Target, an AA1-like domain-containing protein from Pleosporales: MQFSTILASTVLAFATGITAAPTPGQVTLRIFNDQSGINSEATIAADGKPNYITTIFANTAIGNAGFVGTSAQLVQFSDTTKCTLVNQNGWNWTIELDGRSKNFADLDGDVTKPIPTWIGGFTFQCSQA
Starting design, a 63-residue minibinder: SRPLTIVEFNTASKIGMQAAQDGEDPKEVVRAFEEVAKEYAKTNPAYAKDRLDTFKDSVARLQ

Predicted structure:
Amino acid sequence: MQFSTILASTVLAFATGITAAPTPGQVTLRIFNDQSGINSEATIAADGKPNYITTIFANTAIGNAGFVGTSAQLVQFSDTTKCTLVNQNGWNWTIELDGRSKNFADLDGDVTKPIPTWIGGFTFQCSQA
Amino acid sequence: SRPLTIVEFNTASKIGMQAAQDGEDPKEVVRAFEEVAKEYAKTNPAYAKDRLDTFKDSVARLQ
């Protein structure tokens, strides 16, 4: 708790009283390798911008194990959250998740037999109202 | 009486989540997965608890 005294928002509150636009909400995605039990989470801003899986999971258990997964789950989100996982390196593949009806997606097409899928070429992006 | 494998436990979680998203009764889906998690807790209680907690929250958020 040592650097809060230099936060720009504290200085702005003193100087101008101008409030910036609210910070976009956050979404946390959990990727599982259901064969091994390896799993980890990454959090992004729900601002519509793409986030490479290799960046946001880089220092996590999933990233350290080579960016393979079998399922994905939203674990922090709002009711208006809408997200996609999009293959950027290869054939077109878009997996949709949302905060109302689909907060879980199988990544390998067969929930009964997990086949680890390389997701290092994917981006993850979310928006919310 | 045989221990569940991690693959069997995780597969039950995926099947349960898909069932809940497909409109099966969320109370029955949670009850069924709770029994599987109780059994897997004999092998790895921390992993079973974490997966069950995530499952219950996700099912509760559907709709």

The target site combines a patch of β-strand surface with the loops around it. It offers several acidic residues (D34, D79, D106 and D110, with D108 close by), a few basic ones (R30, R100 and K102), three aromatic rings (F32, F77 and F104) and small or polar residues such as G37, S71, Q73 and T112.

The binder meets this site with helix 1, helix 3 and its C-terminal loop. On helix 1, K14 forms salt bridges with target D34, D106 and D108, while Q21 hydrogen-bonds to the backbone of N103 and F104. On helix 3, D50 pairs with target R30 and R51 with D34, and R61 hydrogen-bonds to the backbone of F77. In the loop, L62 lies against S101.

All structures and binding effects described here are computed, not measured, and experiments could show something different. Each mutant is compared with the best design so far.

**Mutant 1: N10->R and Q21->V**

This double mutant is predicted to be strongly deleterious, so neither substitution is kept. Both positions are on helix 1. N10 hydrogen-bonds to the backbone of target D34, and Q21 does the same with N103 and F104 while also touching K102. The model finds no reliable placement for the mutant, so its new contacts cannot be read. A likely factor is that valine, being nonpolar, cannot replace the hydrogen bonds of Q21, but the pair does not separate the two effects.

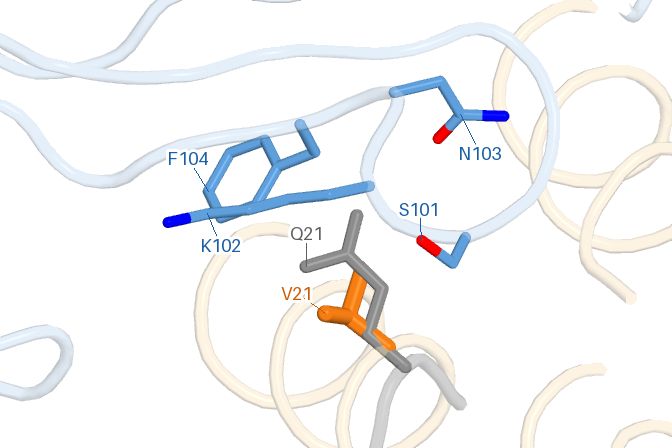
Close-up of Q21->V near target S101, K102, N103 and F104, with the old side chain in gray, the new one in orange and the target in blue. Dashes in these pictures mark polar contacts in a single prediction; a bond that most other predictions lack is treated as absent in the text.

**Mutant 2: R61->K and L62->D**

The modelled interface deteriorates sharply with these two substitutions, and the best design so far is unchanged. R61, near the end of helix 3, contacts target F77 and hydrogen-bonds to its backbone. L62, in the loop that follows, rests on S101. No dependable pose emerges for the mutant. Aspartate swaps a greasy contact for a charged one, which may hurt, although the change at R61 could be just as responsible.

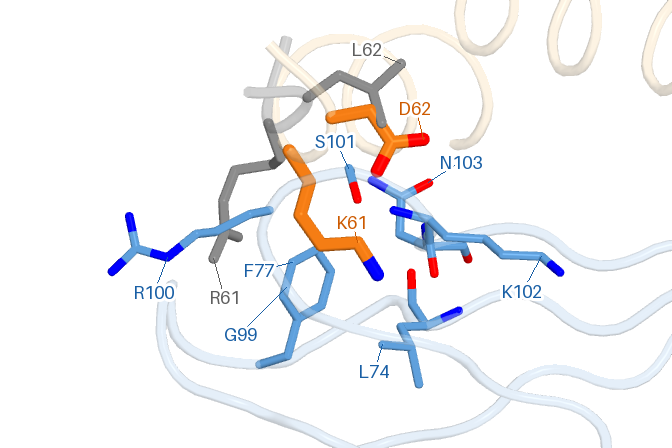
Close-up of R61->K and L62->D, laid onto the earlier design's pose, near target F77, R100, S101 and N103.

**Mutant 3: I6->L and S13->A**

Together these helix 1 substitutions are predicted to be beneficial, and both are carried forward. I6 touches target G37; L6 touches G37 and also S36. Position 13 has no steady target contact before or after the change. Elsewhere, K14 loses its salt bridge with D34 but keeps those with D106 and D108. The wider contact of L6 may contribute to the gain, but S13->A was made at the same time, so the credit stays shared.

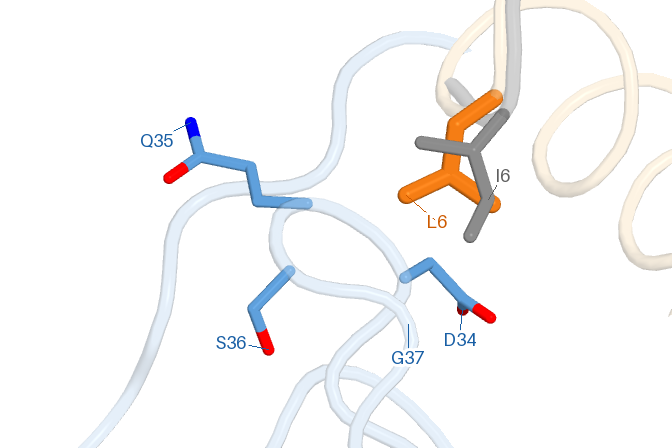
Close-up of I6->L near target D34, Q35, S36 and G37.

**Mutant 4: I15->V and R51->Y**

Predicted binding becomes far worse, and neither substitution is kept. On helix 1, I15 touches target T112, while the smaller V15 makes only marginal contact with V111 and T112. On helix 3, R51 covers F32 and forms a salt bridge with D34. Y51 still covers F32 but offers D34 only a hydrogen bond. Salt bridges from K14 to D108 and from R61 to D79 also disappear. Losing the positive charge opposite D34 is a plausible cause, though not an isolated one.

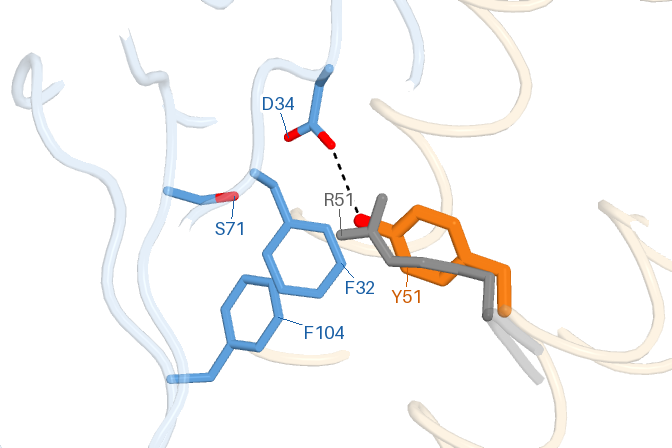
Close-up of R51->Y near target F32, D34, S71 and F104.

**Mutant 5: R61->Q and L62->M**

Here the prediction is again strongly deleterious, and the best design so far stands. In that design R61 contacts F77, hydrogen-bonds to its backbone and forms a salt bridge with target D79, while L62 sits against S101. The mutant has no trustworthy modelled pose. Glutamine is uncharged and cannot form the salt bridge with D79, which may matter. Methionine is nonpolar like leucine, so its part in the result is harder to judge.

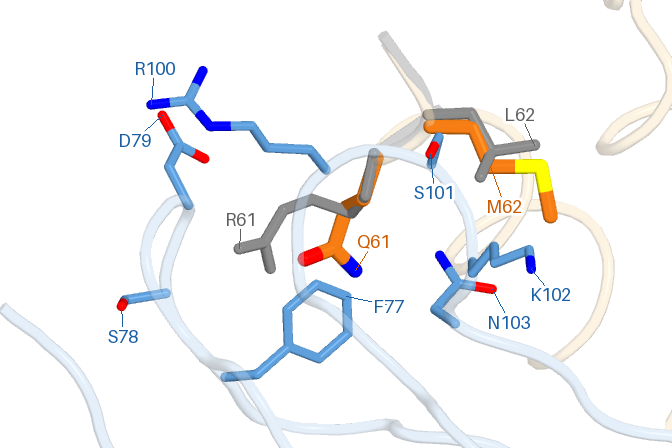
Close-up of R61->Q and L62->M near target F77, D79, R100 and S101.

**Mutant 6: K14->Q and R51->Q**

With both substitutions in place, the modelled interface deteriorates greatly, and the design is set aside. K14, on helix 1, touches D34, S71, F104 and V111 and forms salt bridges with D106 and D108. R51, on helix 3, lies on F32 and pairs with D34. The model gives no clear view of what replaces these contacts. Glutamine at position 51 carries no charge to pair with D34, a probable part of the loss, but K14 changes too.

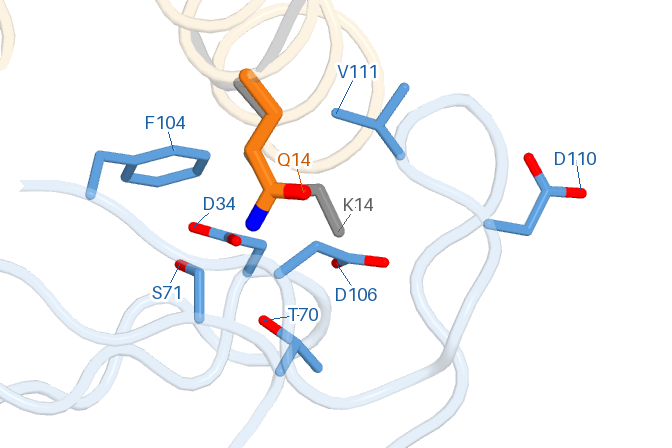
Close-up of K14->Q, laid onto the earlier design's pose, near target D34, F104, D106 and V111.

**Mutant 7: T11->S and R51->Q**

This combination is predicted to be strongly deleterious and is not carried forward. On helix 1, T11 touches target T112, whereas S11 hydrogen-bonds to the backbone of V111. On helix 3, Q51 keeps only faint contact with R30, F32 and N39, and the salt bridge from R51 to D34 is gone. K14 now pairs with D34 instead, giving up D106 and D108. The weakened contact at position 51 is a reasonable suspect, since an uncharged side chain cannot pair with D34.

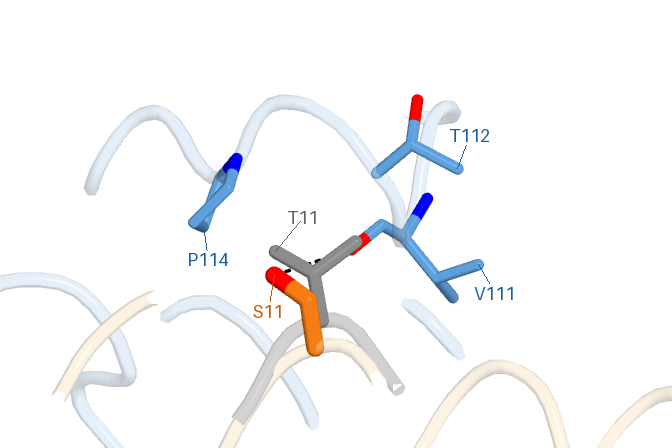
Close-up of T11->S near target V111, T112 and P114.

**Mutant 8: S58->G**

This single substitution on helix 3 is predicted to be beneficial and joins the best design so far. S58 hydrogen-bonds to target Q73 through its side chain and to N103 through its backbone. G58 has no side chain to reach Q73 but keeps the backbone bond to N103. Meanwhile the backbone of T54 gains a hydrogen bond to Q73, and I15 loses its contact with T112. The gain belongs to S58->G, but this mixed set of contacts does not clearly explain it.

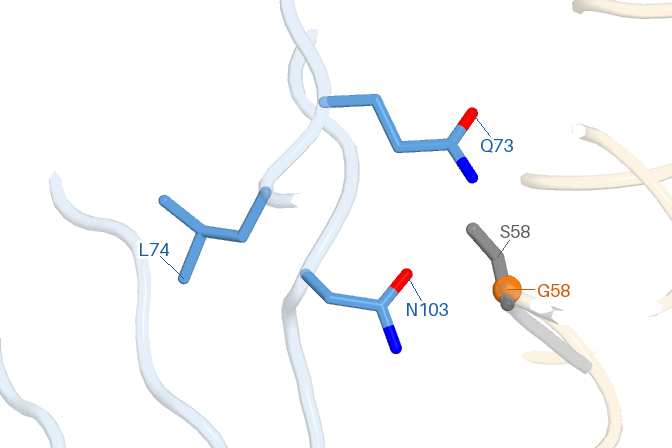
Close-up of S58->G near target Q73, L74 and N103.

**Mutant 9: Q18->E and Y47->F**

The modelled interface improves, and both substitutions are kept. On helix 1, Q18 hardly meets target V111, whereas E18 lies against F104 and V111. On helix 3, Y47 touches G37 and hydrogen-bonds to its backbone; F47 keeps the touch but, without a hydroxyl, loses the bond. K14 regains its salt bridge with D34 and gives up the one with D108. The fuller contact at position 18 may help, but this pair cannot show which substitution matters more.

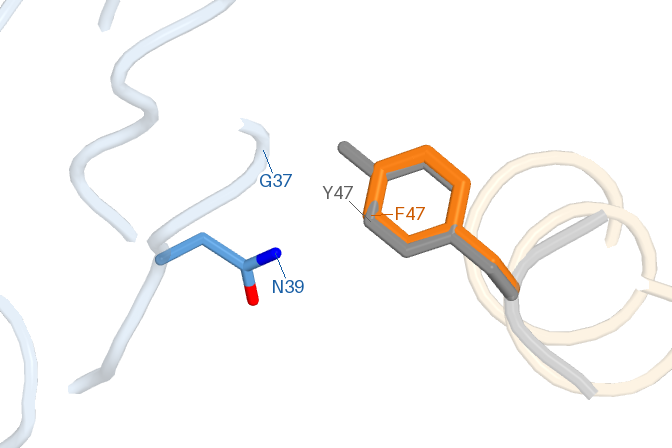
Close-up of Y47->F near target G37 and N39.

**Mutant 10: K14->R and F47->Y**

The prediction is essentially neutral, so the best design so far keeps K14 and F47. R14 retains the salt bridges with D34 and D106, adds one with D108, and gains hydrogen bonds to T70 and to the backbone of T70 and D110. Y47 still touches G37, as F47 does, without regaining a hydrogen bond. Arginine preserves the positive charge that suits this acidic area, yet its longer contact list brings no predicted gain in this pair.

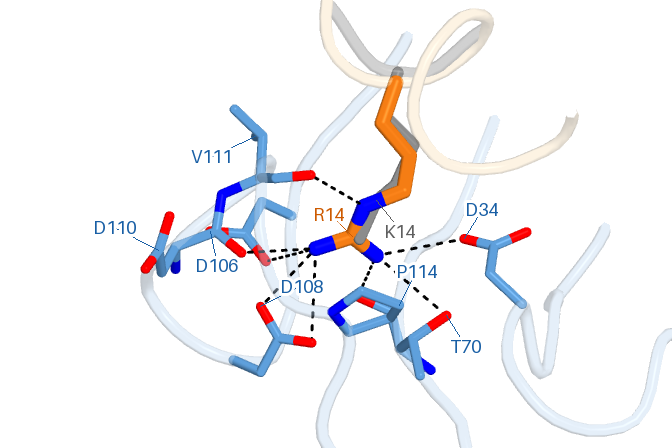
Close-up of K14->R near target D34, T70, D106, D108 and D110.

**Mutant 11: R51->Y and L62->K**

Computed binding falls heavily, and both substitutions are dropped. R51 on helix 3 covers target F32 and forms a salt bridge with D34, while L62 in the C-terminal loop rests on S101. The mutant's pose is too uncertain to show new contacts. Tyrosine lacks the charge that pairs with D34, which could explain part of the loss, but lysine in place of the nonpolar L62 may also contribute.

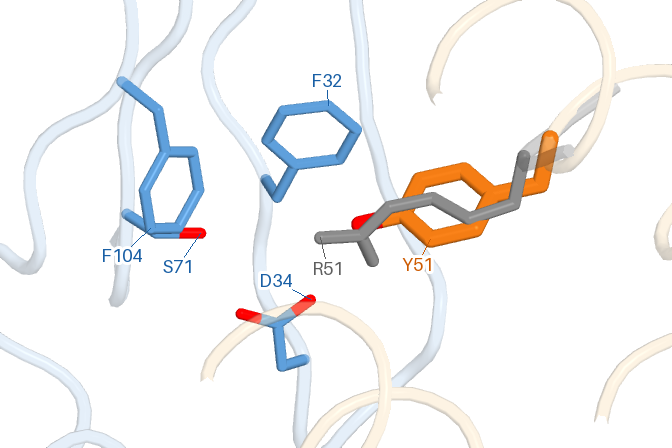
Close-up of R51->Y, laid onto the earlier design's pose, near target F32, D34, S71 and F104.

**Mutant 12: K14->H**

Changing this helix 1 residue alone is predicted to be about neutral, and K14 stays. K14 touches D34, F104 and V111, forms salt bridges with D34 and D106, and hydrogen-bonds to the backbone of V111. H14 keeps F104 and V111 and hydrogen-bonds to D106, but loses D34. Nearby, V7 no longer touches P114. Histidine can still bond with an acidic partner, which may be enough here; the salt bridge from K14 to D34 does not appear essential.

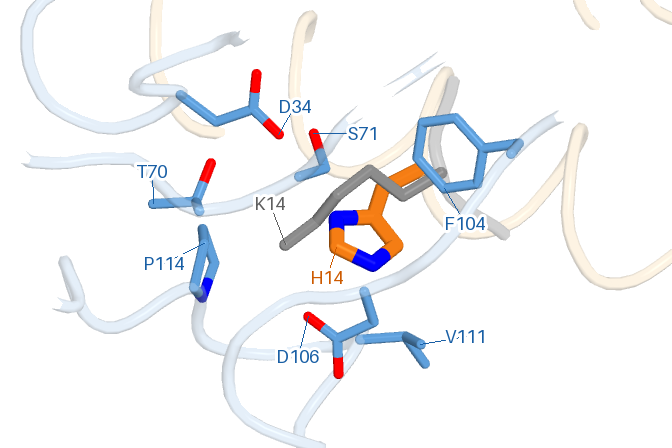
Close-up of K14->H near target D34, F104, D106 and V111.

**Mutant 13: Q21->V and D50->W**

The outcome is predicted to be strongly deleterious, leaving the best design so far as it was. On helix 1, V21 keeps contact with target K102 but loses F104 and the hydrogen bonds to the backbone of N103 and F104. On helix 3, D50 forms a salt bridge with R30; W50 instead covers R30, F32 and N39. L6 and F47 both lose G37. Tryptophan's added contact does not rescue the design, perhaps because neither new side chain can replace the lost polar bonds.

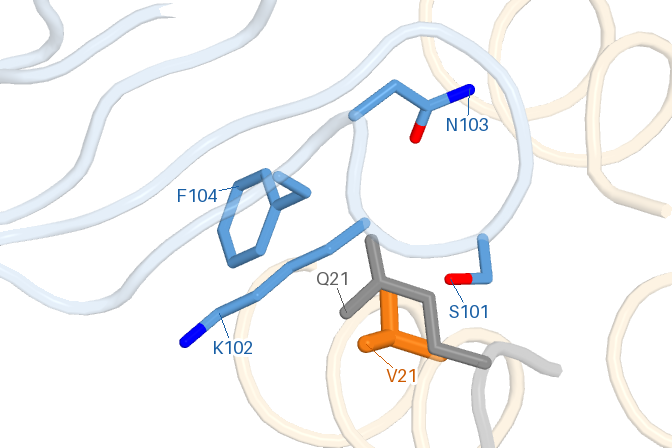
Close-up of Q21->V near target S101, K102, N103 and F104.

**Mutant 14: T11->V and M17->E**

These two helix 1 substitutions bring a large predicted loss and are rejected. T11 touches target T112, and M17 lies against the ring of F104. The model offers no firm placement for the mutant. Putting a charged glutamate where nonpolar methionine meets an aromatic ring is a likely problem, though T11->V cannot be cleared of blame.

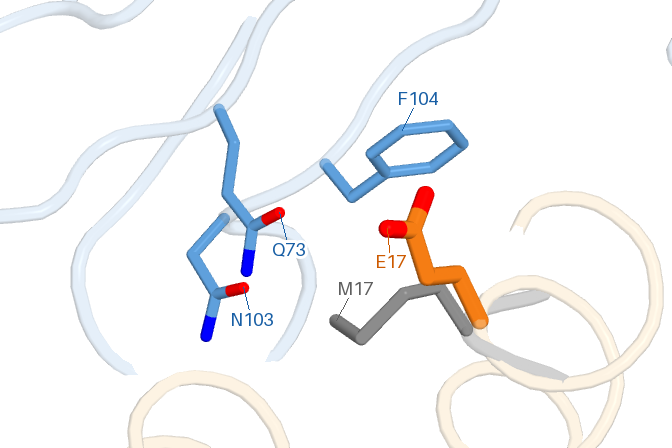
Close-up of M17->E, laid onto the earlier design's pose, near target Q73, N103 and F104.

**Mutant 15: K14->E and Q21->I**

Predicted binding worsens severely, and neither substitution is adopted. Both residues are on helix 1: K14 pairs with D34 and D106, and Q21 hydrogen-bonds to the backbone of N103 and F104. No confident arrangement is available for the mutant. Glutamate would bring negative charge to an already acidic area, where repulsion is expected, while isoleucine cannot make the hydrogen bonds of Q21. Either could account for the loss.

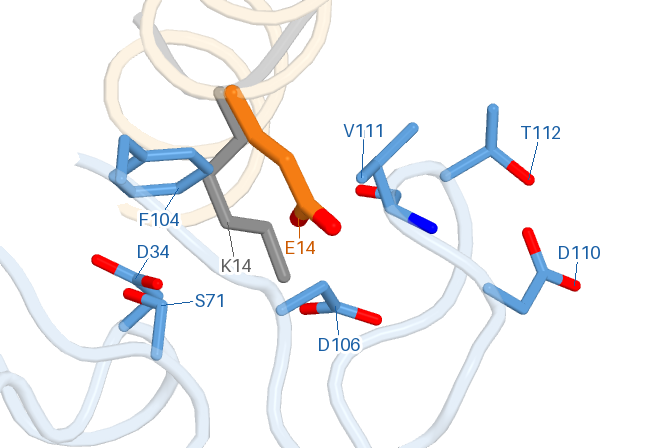
Close-up of K14->E, laid onto the earlier design's pose, near target D34, F104, D106 and D110.

**Mutant 16: I15->L and F47->Y**

This pair is predicted to be neutral, and the best design so far is retained. On helix 1, I15 only grazes target V111 and T112, while L15 makes firmer contact with V111. On helix 3, Y47 touches G37 just as F47 does, with no added hydrogen bond. Both substitutions keep similar size and character, which fits the small effect.

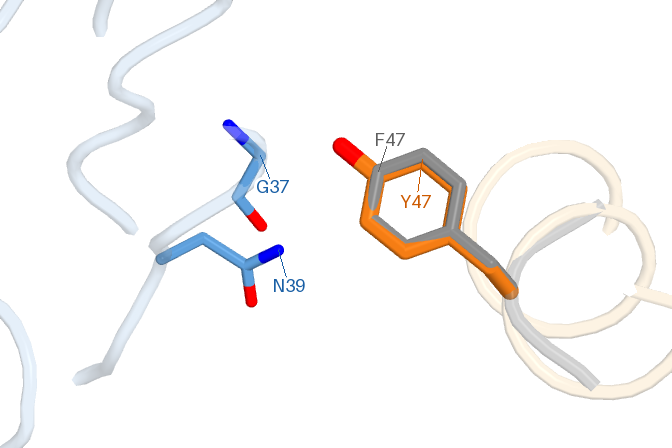
Close-up of F47->Y near target G37 and N39.

**Mutant 17: T11->I and G58->S**

The modelled interface deteriorates, plainly but less than in the most damaging mutants, and neither substitution is kept. I11 on helix 1 touches target P114 as well as T112. On helix 3, S58 restores the side-chain hydrogen bond to Q73 and keeps the backbone bond to N103, but T54 loses its backbone bond to Q73. The contacts alone do not explain the loss. It agrees with the earlier benefit of S58->G, though T11->I may share the blame.

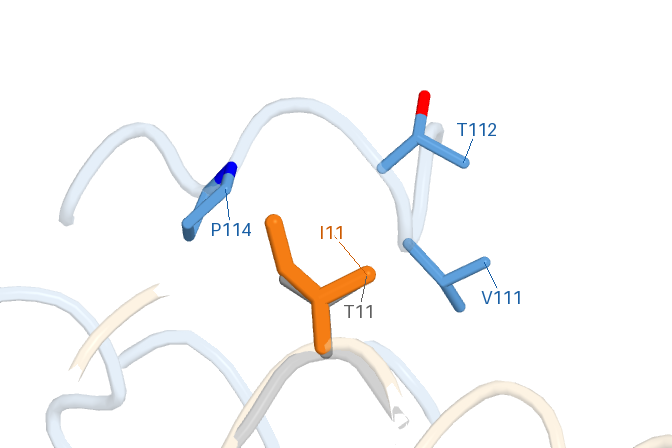
Close-up of T11->I near target V111, T112 and P114.

**Mutant 18: M17->L and R61->S**

Again the prediction is strongly deleterious, and both substitutions are discarded. M17 on helix 1 lies against F104. R61 on helix 3 contacts F77, hydrogen-bonds to its backbone and pairs with D79. The mutant's pose cannot be trusted in detail. Serine is short and uncharged, so it cannot keep the salt bridge with D79, a likely contributor. Leucine remains nonpolar, but its effect is not isolated.

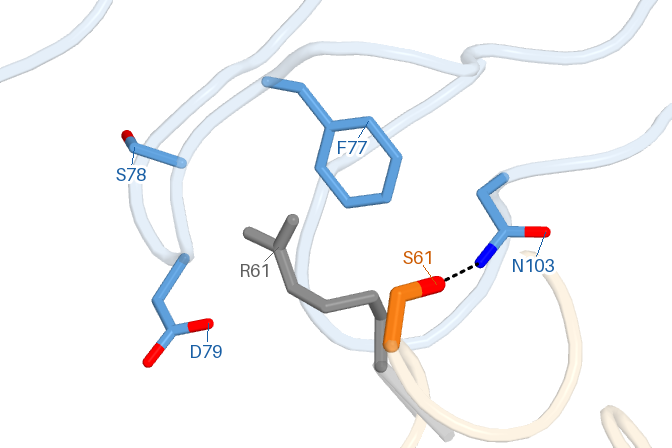
Close-up of R61->S near target F77, S78, D79 and N103.

**The overall best design**

The best design is the one reached with mutant 9. It carries I6->L, S13->A, Q18->E, Y47->F and S58->G, and is predicted to be far better than the starting design.

Final design: SRPLTLVEFNTAAKIGMEAAQDGEDPKEVVRAFEEVAKEYAKTNPAFAKDRLDTFKDGVARLQ

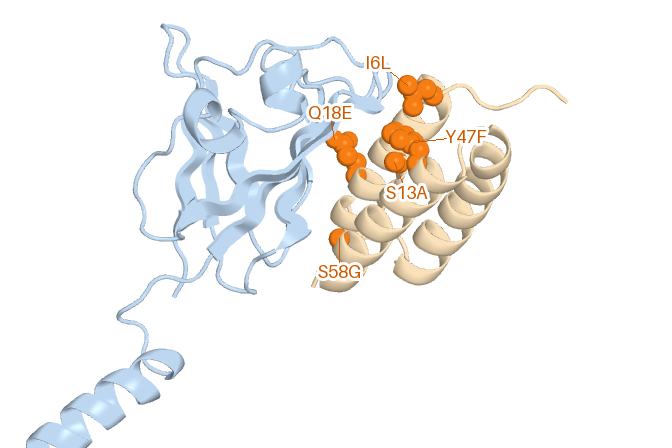
The whole final complex, with the target in pale blue, the binder in pale orange and the side chains that differ from the start as orange spheres.

**What this target wants from a binder**

The predictions favor matching the target's charges. R51 is the clearest case: tyrosine and glutamine each appear twice there, always in strongly deleterious pairs, so an arginine that covers F32 and pairs with D34 looks worth keeping. Position 14 is more tolerant. Histidine alone is neutral, and arginine is neutral in a pair, whereas glutamine and glutamate appear only in damaging pairs. D50, facing R30, is best left acidic, on the evidence of one pair.

Q21 seems to need a polar side chain that reaches the backbone of N103 and F104, since valine and isoleucine occur only in strongly deleterious pairs. R61 looks similarly demanding beside F77 and D79: lysine, glutamine and serine all accompany large losses. None of these changes was tested alone, so the doubt remains.

Nonpolar side chains suit M17 against F104 and L62 against S101, and charge there is best avoided, though even M17->L and L62->M sit in failing pairs. Leucine at position 6 is favored over isoleucine, with S13->A sharing the credit. At position 47, phenylalanine and tyrosine look interchangeable beside G37. Glutamate at position 18 comes with a gain, but only alongside Y47->F. Glycine at position 58 has the firmest support, having been beneficial alone.

The wider lesson is that added contacts do not guarantee a better prediction: W50, R14 and I11 all gain some without improving the design. On this target, the predictions favor keeping the polar and charged pairings first, then adjusting the smaller contacts around them.